The target is RlmH, the 23S rRNA (pseudouridine(1915)-N(3))-methyltransferase from Clostridiaceae.

Target sequence: MIKILIYEASHHKDPFTKRALAEYSKRLSRIASIRYKKLDNAPNGAIYFCSGGTPLTSPQLATRFAAQLQVGNELHLVLDSPKSDVSETIQLVSLPLTGGTESVLLLEQVYRTFKINHGEPYHK

Starting minibinder: GKSKLIKIMKKLKHQLEKIIEDGTEDSEKKLKKIIKSFNKLSKKVDFSDPEVGKAFEKLLVAAYKAIAKINNLEFDVLEPYRDDEQ

Here is the predicted structure of the unmutated complex.
């Protein structure tokens, strides 16, 4: 089972965002567990996302995730780190919403990348 | 009151839907202004009020779609907004 660790600033999340995160956790639960960590705990080898980063397509993002998963069974994903000068950062969104909304978009992309990497068509 | 808040949410939702339809780089500048307004508004929402909660949820879905489109992200699997079909 894959572990997905999401490092973010502590936010108060609205009920819709909480429901959306729970739904993606449920959809992924056969192949991955999702854990949320404080931003300060991010390891050096994590994949960093910021608004100034490099935009990637869903297939390009899937390749990047697969590369990290080849090293271990963990995916370490950092949202909106002030330390944006790590070797390379990826643009998930150019205009982040407050309230942890980026976590929802990240999990959507994780879900899509796992469908791409497993060869399944996109379904709801 | 809450009636004014709901009207603001509906206005922002309509603006976001126009960005989804337009999809140009001029839309990114418009989206920046709307996102600022959205972020201020989201801090004022009382989710214990079902009318306010529903209006915000519809607005949030439109914001996700507009942001995803401008960022070339596919975003079509999130079921918590199925009221969107009514």
């Amino acid at each position: 089972m894959i572990k997905i660790l999401i490092y973010e600033a502590s936010h108060h999340k609205d009920p819709f965002t909480k429901r959306a995160l729970a739904e993606y956790s449920k959809r992924l639960s056969r192949i991955a567990s999702i854990r949320y960590k404080k931003l300060d705990n991010a390891p050096n080898g994590a994949i960093y996302f910021c608004s100034g980063g490099t935009p990637l397509t869903s297939p390009q993002l899937a390749t990047r995730f697969a590369a990290q998963l080849q090293v271990g069974n963990e995916l370490h994903l950092v949202l909106d780190s002030p330390k944006s000068d790590v070797s390379e950062t990826i643009q998930l969104v150019s205009l982040p919403l407050t309230g942890g909304t980026e976590s929802v978009l990240l999990l959507e992309q994780v879900y899509r990348t796992f469908k791409i990497n497993h060869g399944e068509p996109y379904h709801k | 009151g809450k009636s004014k808040l709901i009207k603001i949410m509906k206005k922002l939702k309509h603006q976001l839907e126009k960005i989804i339809e337009d999809g140009t780089e001029d839309s990114e500048k418009k989206l920046k202004k709307i996102i600022k307004s959205f972020n201020k508004l989201s801090k004022k929402v009382d989710f214990s009020d079902p009318e306010v909660g529903k209006a915000f949820e519809k607005l949030l879905v439109a914001a996700y779609k507009a942001i995803a489109k401008i960022n070339n992200l596919e975003f079509d699997v999130l079921e918590p907004y199925r009221d969107d079909e009514q």

Every structure and outcome here is computed, not measured.

The first variant makes four replacements in the binder: S42N in helix 2, F47L in a loop, and L60P and N71D in helix 3. The starting design has no reliable placement on the target, so the old residues have no known partners. The prediction suggests no real change in affinity. The variant is just as hard to place, and the start remains the working design.

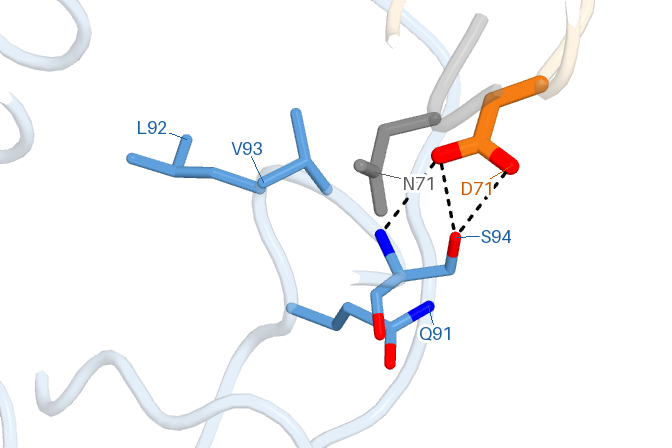
N71D near target residues Q91 to S94, with the old side chain gray, the new one orange and the target's residues blue. Dashes in these pictures mark polar contacts in a single prediction; the discussion ignores those that don't recur across predictions.

Next come L31V in helix 2 and P80R in helix 4, again with no established contacts to lose. Together they are predicted to be neutral for binding. Neither the smaller valine nor the charged arginine finds a steady partner, and neither is kept.

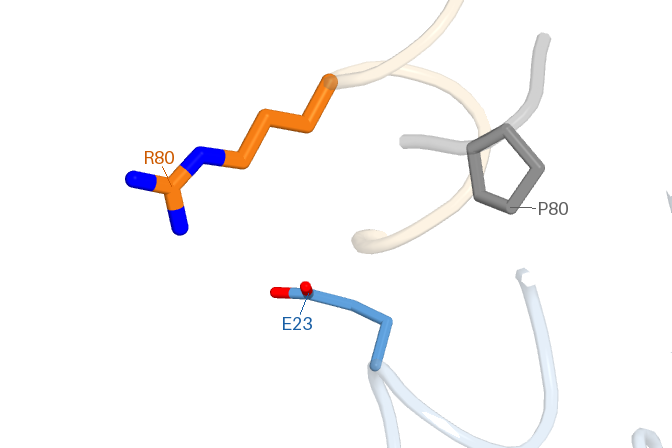
P80R with target E23.

F47T and L73H put polar side chains at two greasy loop positions whose partners are unknown. Between this variant and the working design, the prediction favors neither. Its position on the target stays uncertain, so it is set aside.

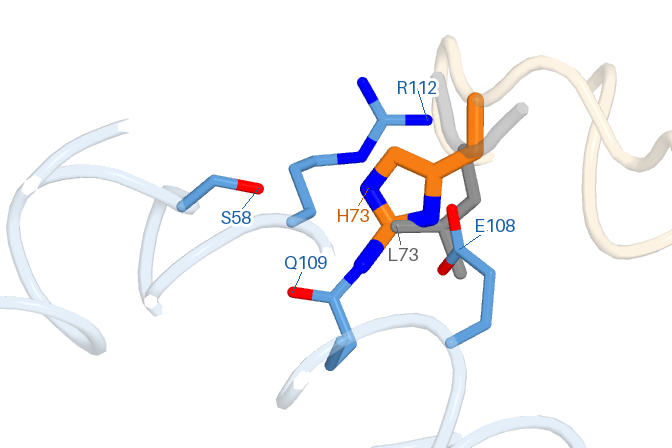
L73H with target S58, E108, Q109 and R112.

L31Y adds a ring to helix 2 of the still unplaced binder, and E74R reverses a loop charge. The modelled interface is about as stable as before. No dependable arrangement emerges, and the working design stands.

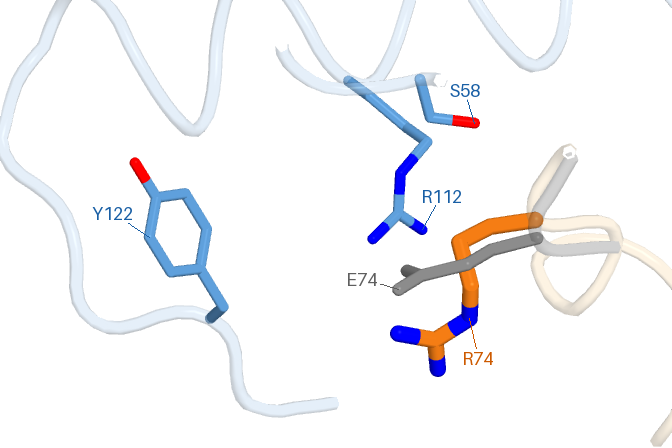
E74R with target S58, R112 and Y122.

N39L and N71V swap two helical asparagines, neither with a known contact, for hydrophobic residues. With these, the complex is expected to be less stable. Neither design docks convincingly, so contacts cannot explain the drop. Both asparagines stay.

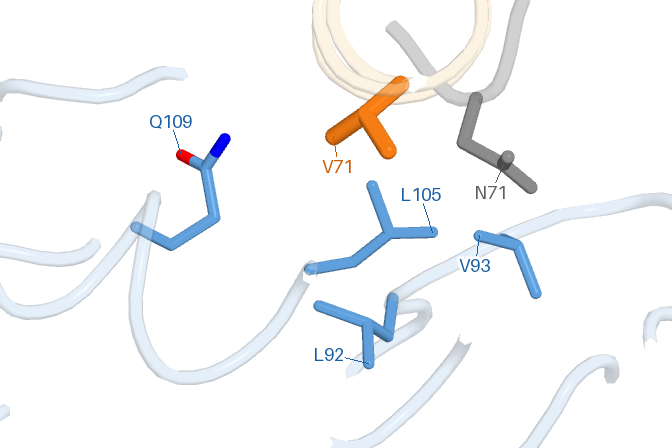
N71V with target L92, V93, L105 and Q109.

S42Q lengthens a polar side chain in helix 2, and E57L removes a charge from helix 3, both without defined partners so far. Carrying them, the binder improves in predicted binding and settles onto the target. Q42 hydrogen bonds to target D14, and L57 rests against target F16. Glutamine's reach and leucine's fit against an aromatic ring could both help. This becomes the working design.

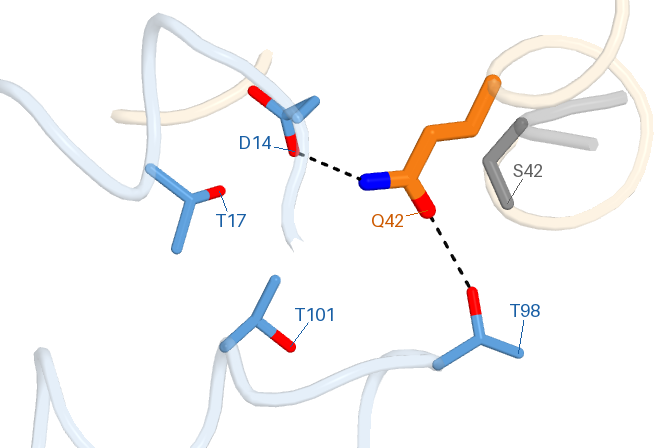
S42Q with target D14, T17, T98 and T101.

L73I and D76E are conservative loop replacements. L73 lies against target L92 and Q109, while D76 makes a backbone hydrogen bond to target E108 and a salt bridge to R112. The prediction flags a possible loss of affinity. The binder no longer has a clear placement, perhaps because isoleucine's branching near the backbone or glutamate's extra length disturbs the loop. Neither is kept.

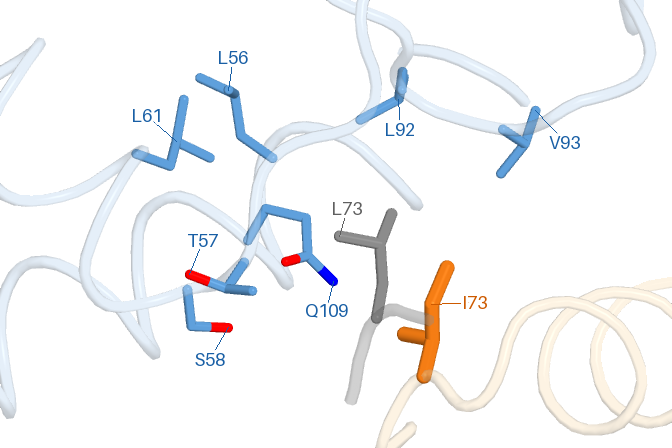
L73I with target L61, L92 and Q109.

The next variant combines Y64L, A68L, V77Y and Y81E. In helix 3, Y64 meets target T101 and V104, and A68 grazes L105. Loop residue V77 nestles among target Y24, R27, E108 and Y111, its backbone bonded to E108, while Y81 in helix 4 brushes target R19 and E23. The set is a large setback for predicted binding and is dropped. Docking becomes unreliable, possibly from crowding at 68 or 77, or from losing the two original rings.

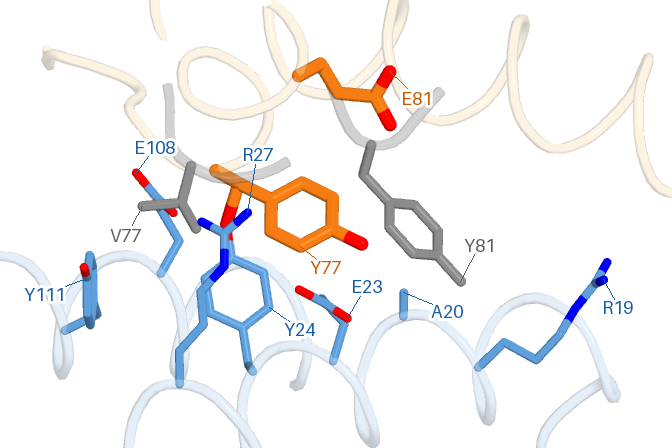
V77Y and Y81E with target R19, E23, Y24, R27, E108 and Y111.

I67K and E74R introduce two positive charges. I67 sits against target V93, L97 and L105. E74 forms a salt bridge with target R112 and backbone hydrogen bonds to S58 and Q109. The working design is by far the better predicted binder and stays. The variant has no trustworthy placement, plausibly because lysine puts charge into a greasy patch and arginine faces another arginine.

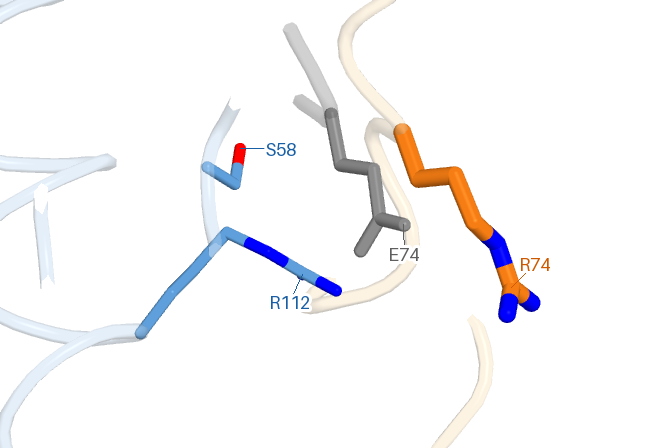
E74R with target S58 and R112.

E28V, Y64L, N71V and V77H come together. E28 in helix 2 leans on target L95, N71 touches target V93 and hydrogen bonds to S94, and Y64 and V77 sit as before. The resulting interface is predicted to be less stable, so the set is discarded. The binder loses its defined position. Valine cannot supply N71's side-chain hydrogen bonding, though that is only one candidate cause.

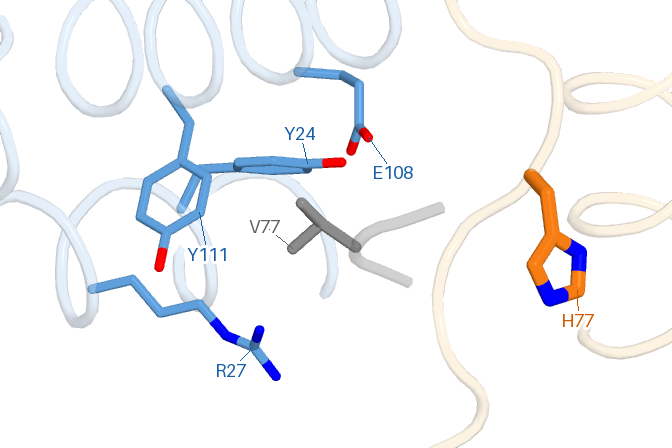
V77H with target Y24, R27, E108 and Y111.

F47M and L73V keep two loop positions hydrophobic. F47 covers target D14, P15 and F16, and L73 contacts target L92 and Q109. The complex is expected to be less stable with them, and its arrangement becomes uncertain. Methionine lacks the flat ring, and valine repeats isoleucine's early branching at 73. Either could matter, and neither goes forward.

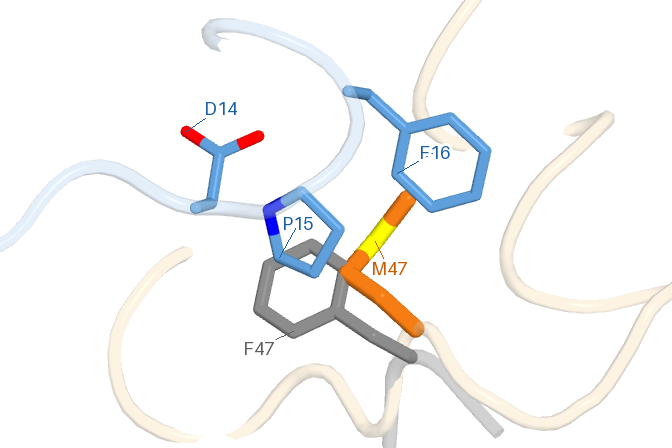
F47M with target D14, P15 and F16.

The following variant carries N39S, I67V, E74N and V77L. N39 hydrogen bonds to and rests on target T98, while the other three hold the greasy patch, R112 and the site around Y24. Predicted binding is impaired, with no clear docking, and the working design is retained. Shorter side chains at 39 and 67 may fall short of their partners, and asparagine cannot form the salt bridge.

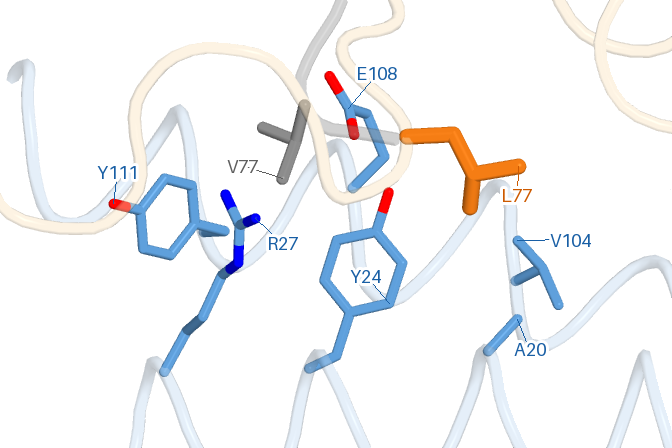
V77L with target Y24, R27, E108 and Y111.

Now come F38Y, G53S, N71S and D84M. F38 in helix 2 and D84 in helix 4 have no steady partners, G53 in helix 3 skims target F16, and N71 engages target V93 and S94. The prediction points to a possible gain in affinity, and all four enter the working design.

Y38 reaches target L97, S53 presses on F16, M84 lies across F16 and R19, and S71 only grazes V93. Elsewhere, binder Y81 joins in on target F16, I70 meets target L95, and E79 pairs with target R27. Binder Q42 loses its bond to target D14, and Y64 and I67 let go of target V104 and L105, respectively. Fuller burial of F16 may outweigh those losses.

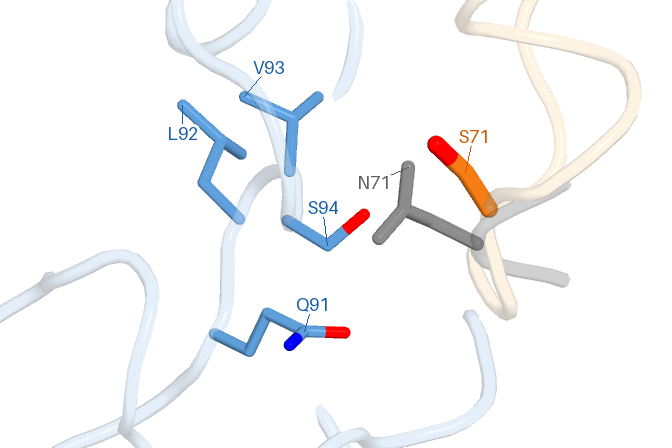
N71S with target Q91, L92, V93 and S94.

L73Q and D76V revisit the loop. L73 now touches target T57, L61, L92 and Q109, and D76 has its backbone bond to target E108. The pair improves predicted binding and is carried forward. Yet Q73 only brushes target P55 and Q91, and V76 hardly reaches E108, so their own contacts do not explain the gain. It may be indirect: binder I35, E79 and P80 gain packing against target L95, R27 and E23, respectively, although I70 leaves L95.

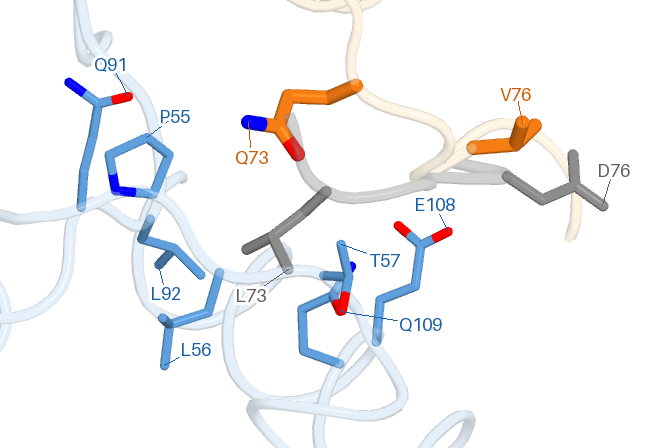
L73Q and D76V with target P55, Q91, L92, E108 and Q109.

Another variant brings L31M, F47Y, Y64V and E74Q. Their respective target partners are L95, D14 and P15, T101 and L105, and R112. The prediction strongly prefers the working design, which stays. The variant docks differently: M31 scarcely reaches target L95, Y47 adds F16, V64 meets V104, L105 and E108, and Q74 has no steady partner. The missing salt bridge may contribute, but the shift makes causes hard to separate.

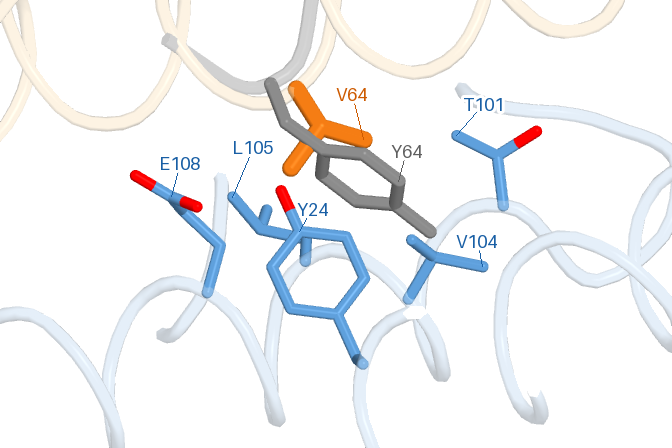
Y64V with target Y24, T101, V104, L105 and E108.

I35E, V45W, S71N and V77L follow. I35 lies on target L95 and L97, loop residue V45 has no steady partner, S71 here hydrogen bonds to target S94, and V77's backbone bonds to target E108. The modelled interface is far less stable, and the binder cannot be placed reliably. A carboxylate against two leucines is a likely culprit, though it is not tested alone. None is kept.

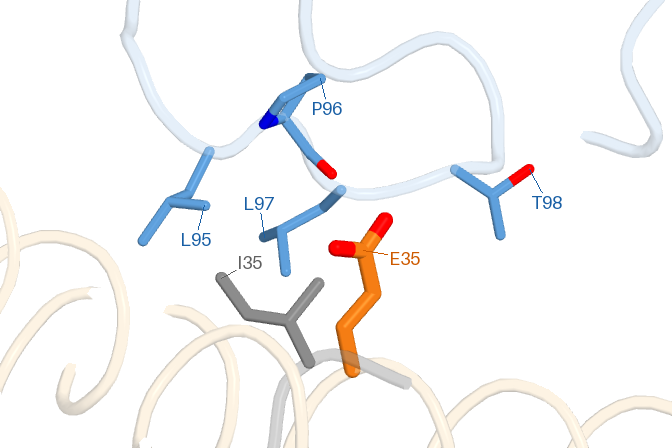
I35E with target L95, P96, L97 and T98.

L16A trims a helix 1 residue with no steady target contact, and E28K reverses a charge that just grazes target L95. The complex is expected to be less stable, so both are dropped. A16 still has no partner, while K28 packs against and hydrogen bonds to target S94. Binder Y38 gains bonds to target D14 and T17, and N39 to target T98. However, binder K32 and I35 leave target L95, and I35 also leaves L97. The new polar contacts apparently fail to repay the lost packing, though shrinking L16 could also loosen the binder's fold.

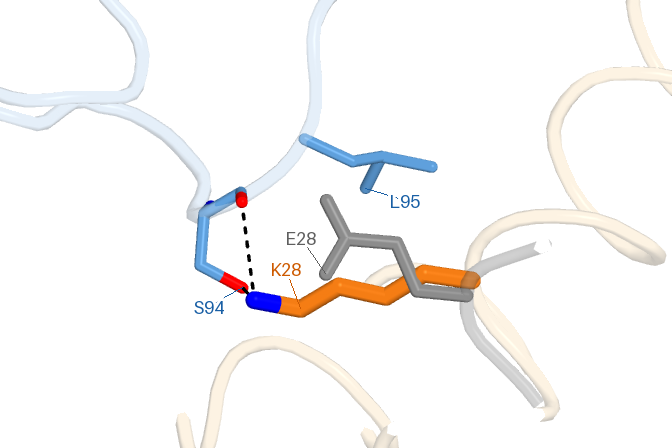
E28K with target S94 and L95.

The best design overall carries F38Y, S42Q, G53S, E57L, N71S, L73Q, D76V and D84M. Its predicted binding is far better than the start's, and its interface is modelled with confidence.

Final sequence: GKSKLIKIMKKLKHQLEKIIEDGTEDSEKKLKKIIKSYNKLQKKVDFSDPEVSKAFLKLLVAAYKAIAKISNQEFVVLEPYRDMEQ

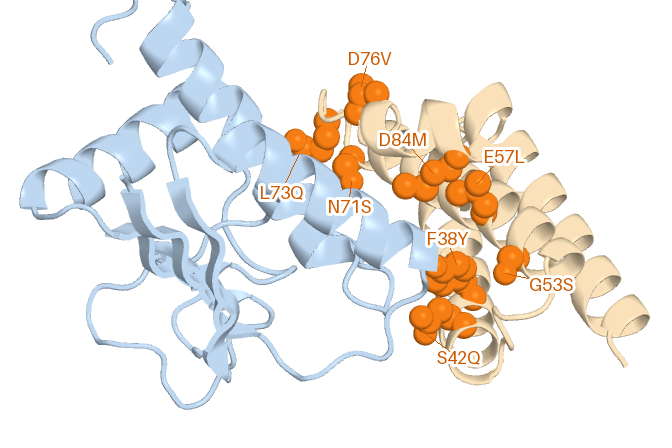
The whole final complex, with the target pale blue, the binder pale orange and side chains that differ from the start as orange spheres.

What the predictions favor against RlmH is close packing over two hydrophobic areas. Target F16 is surrounded by binder S53, F56, L57, Y81 and M84, mostly aromatic or greasy side chains, with F47 on neighboring D14 and P15. Target V93, L95, L97 and L105 take the hydrophobic surfaces of binder L31, I35, Y38, A63, Y64, I67 and F75.

Polar contacts complete the modelled interface. Acidic binder residues at 74 and 79 pair with target R112 and R27. N39 and Q42 hydrogen bond to the target backbone at T98 and H12, and a small polar residue at 71 bonds to target S94. Valine suits 77, where the binder backbone holds target E108.

Since no replacement is tested alone, the cautions are inferences. The predictions argue against charge at binder positions 35 and 67, removing the acid at 74, shrinking Y64, enlarging V77, and isoleucine or valine at 73. They also discourage trading the packing on target L95 and L97 for extra hydrogen bonds.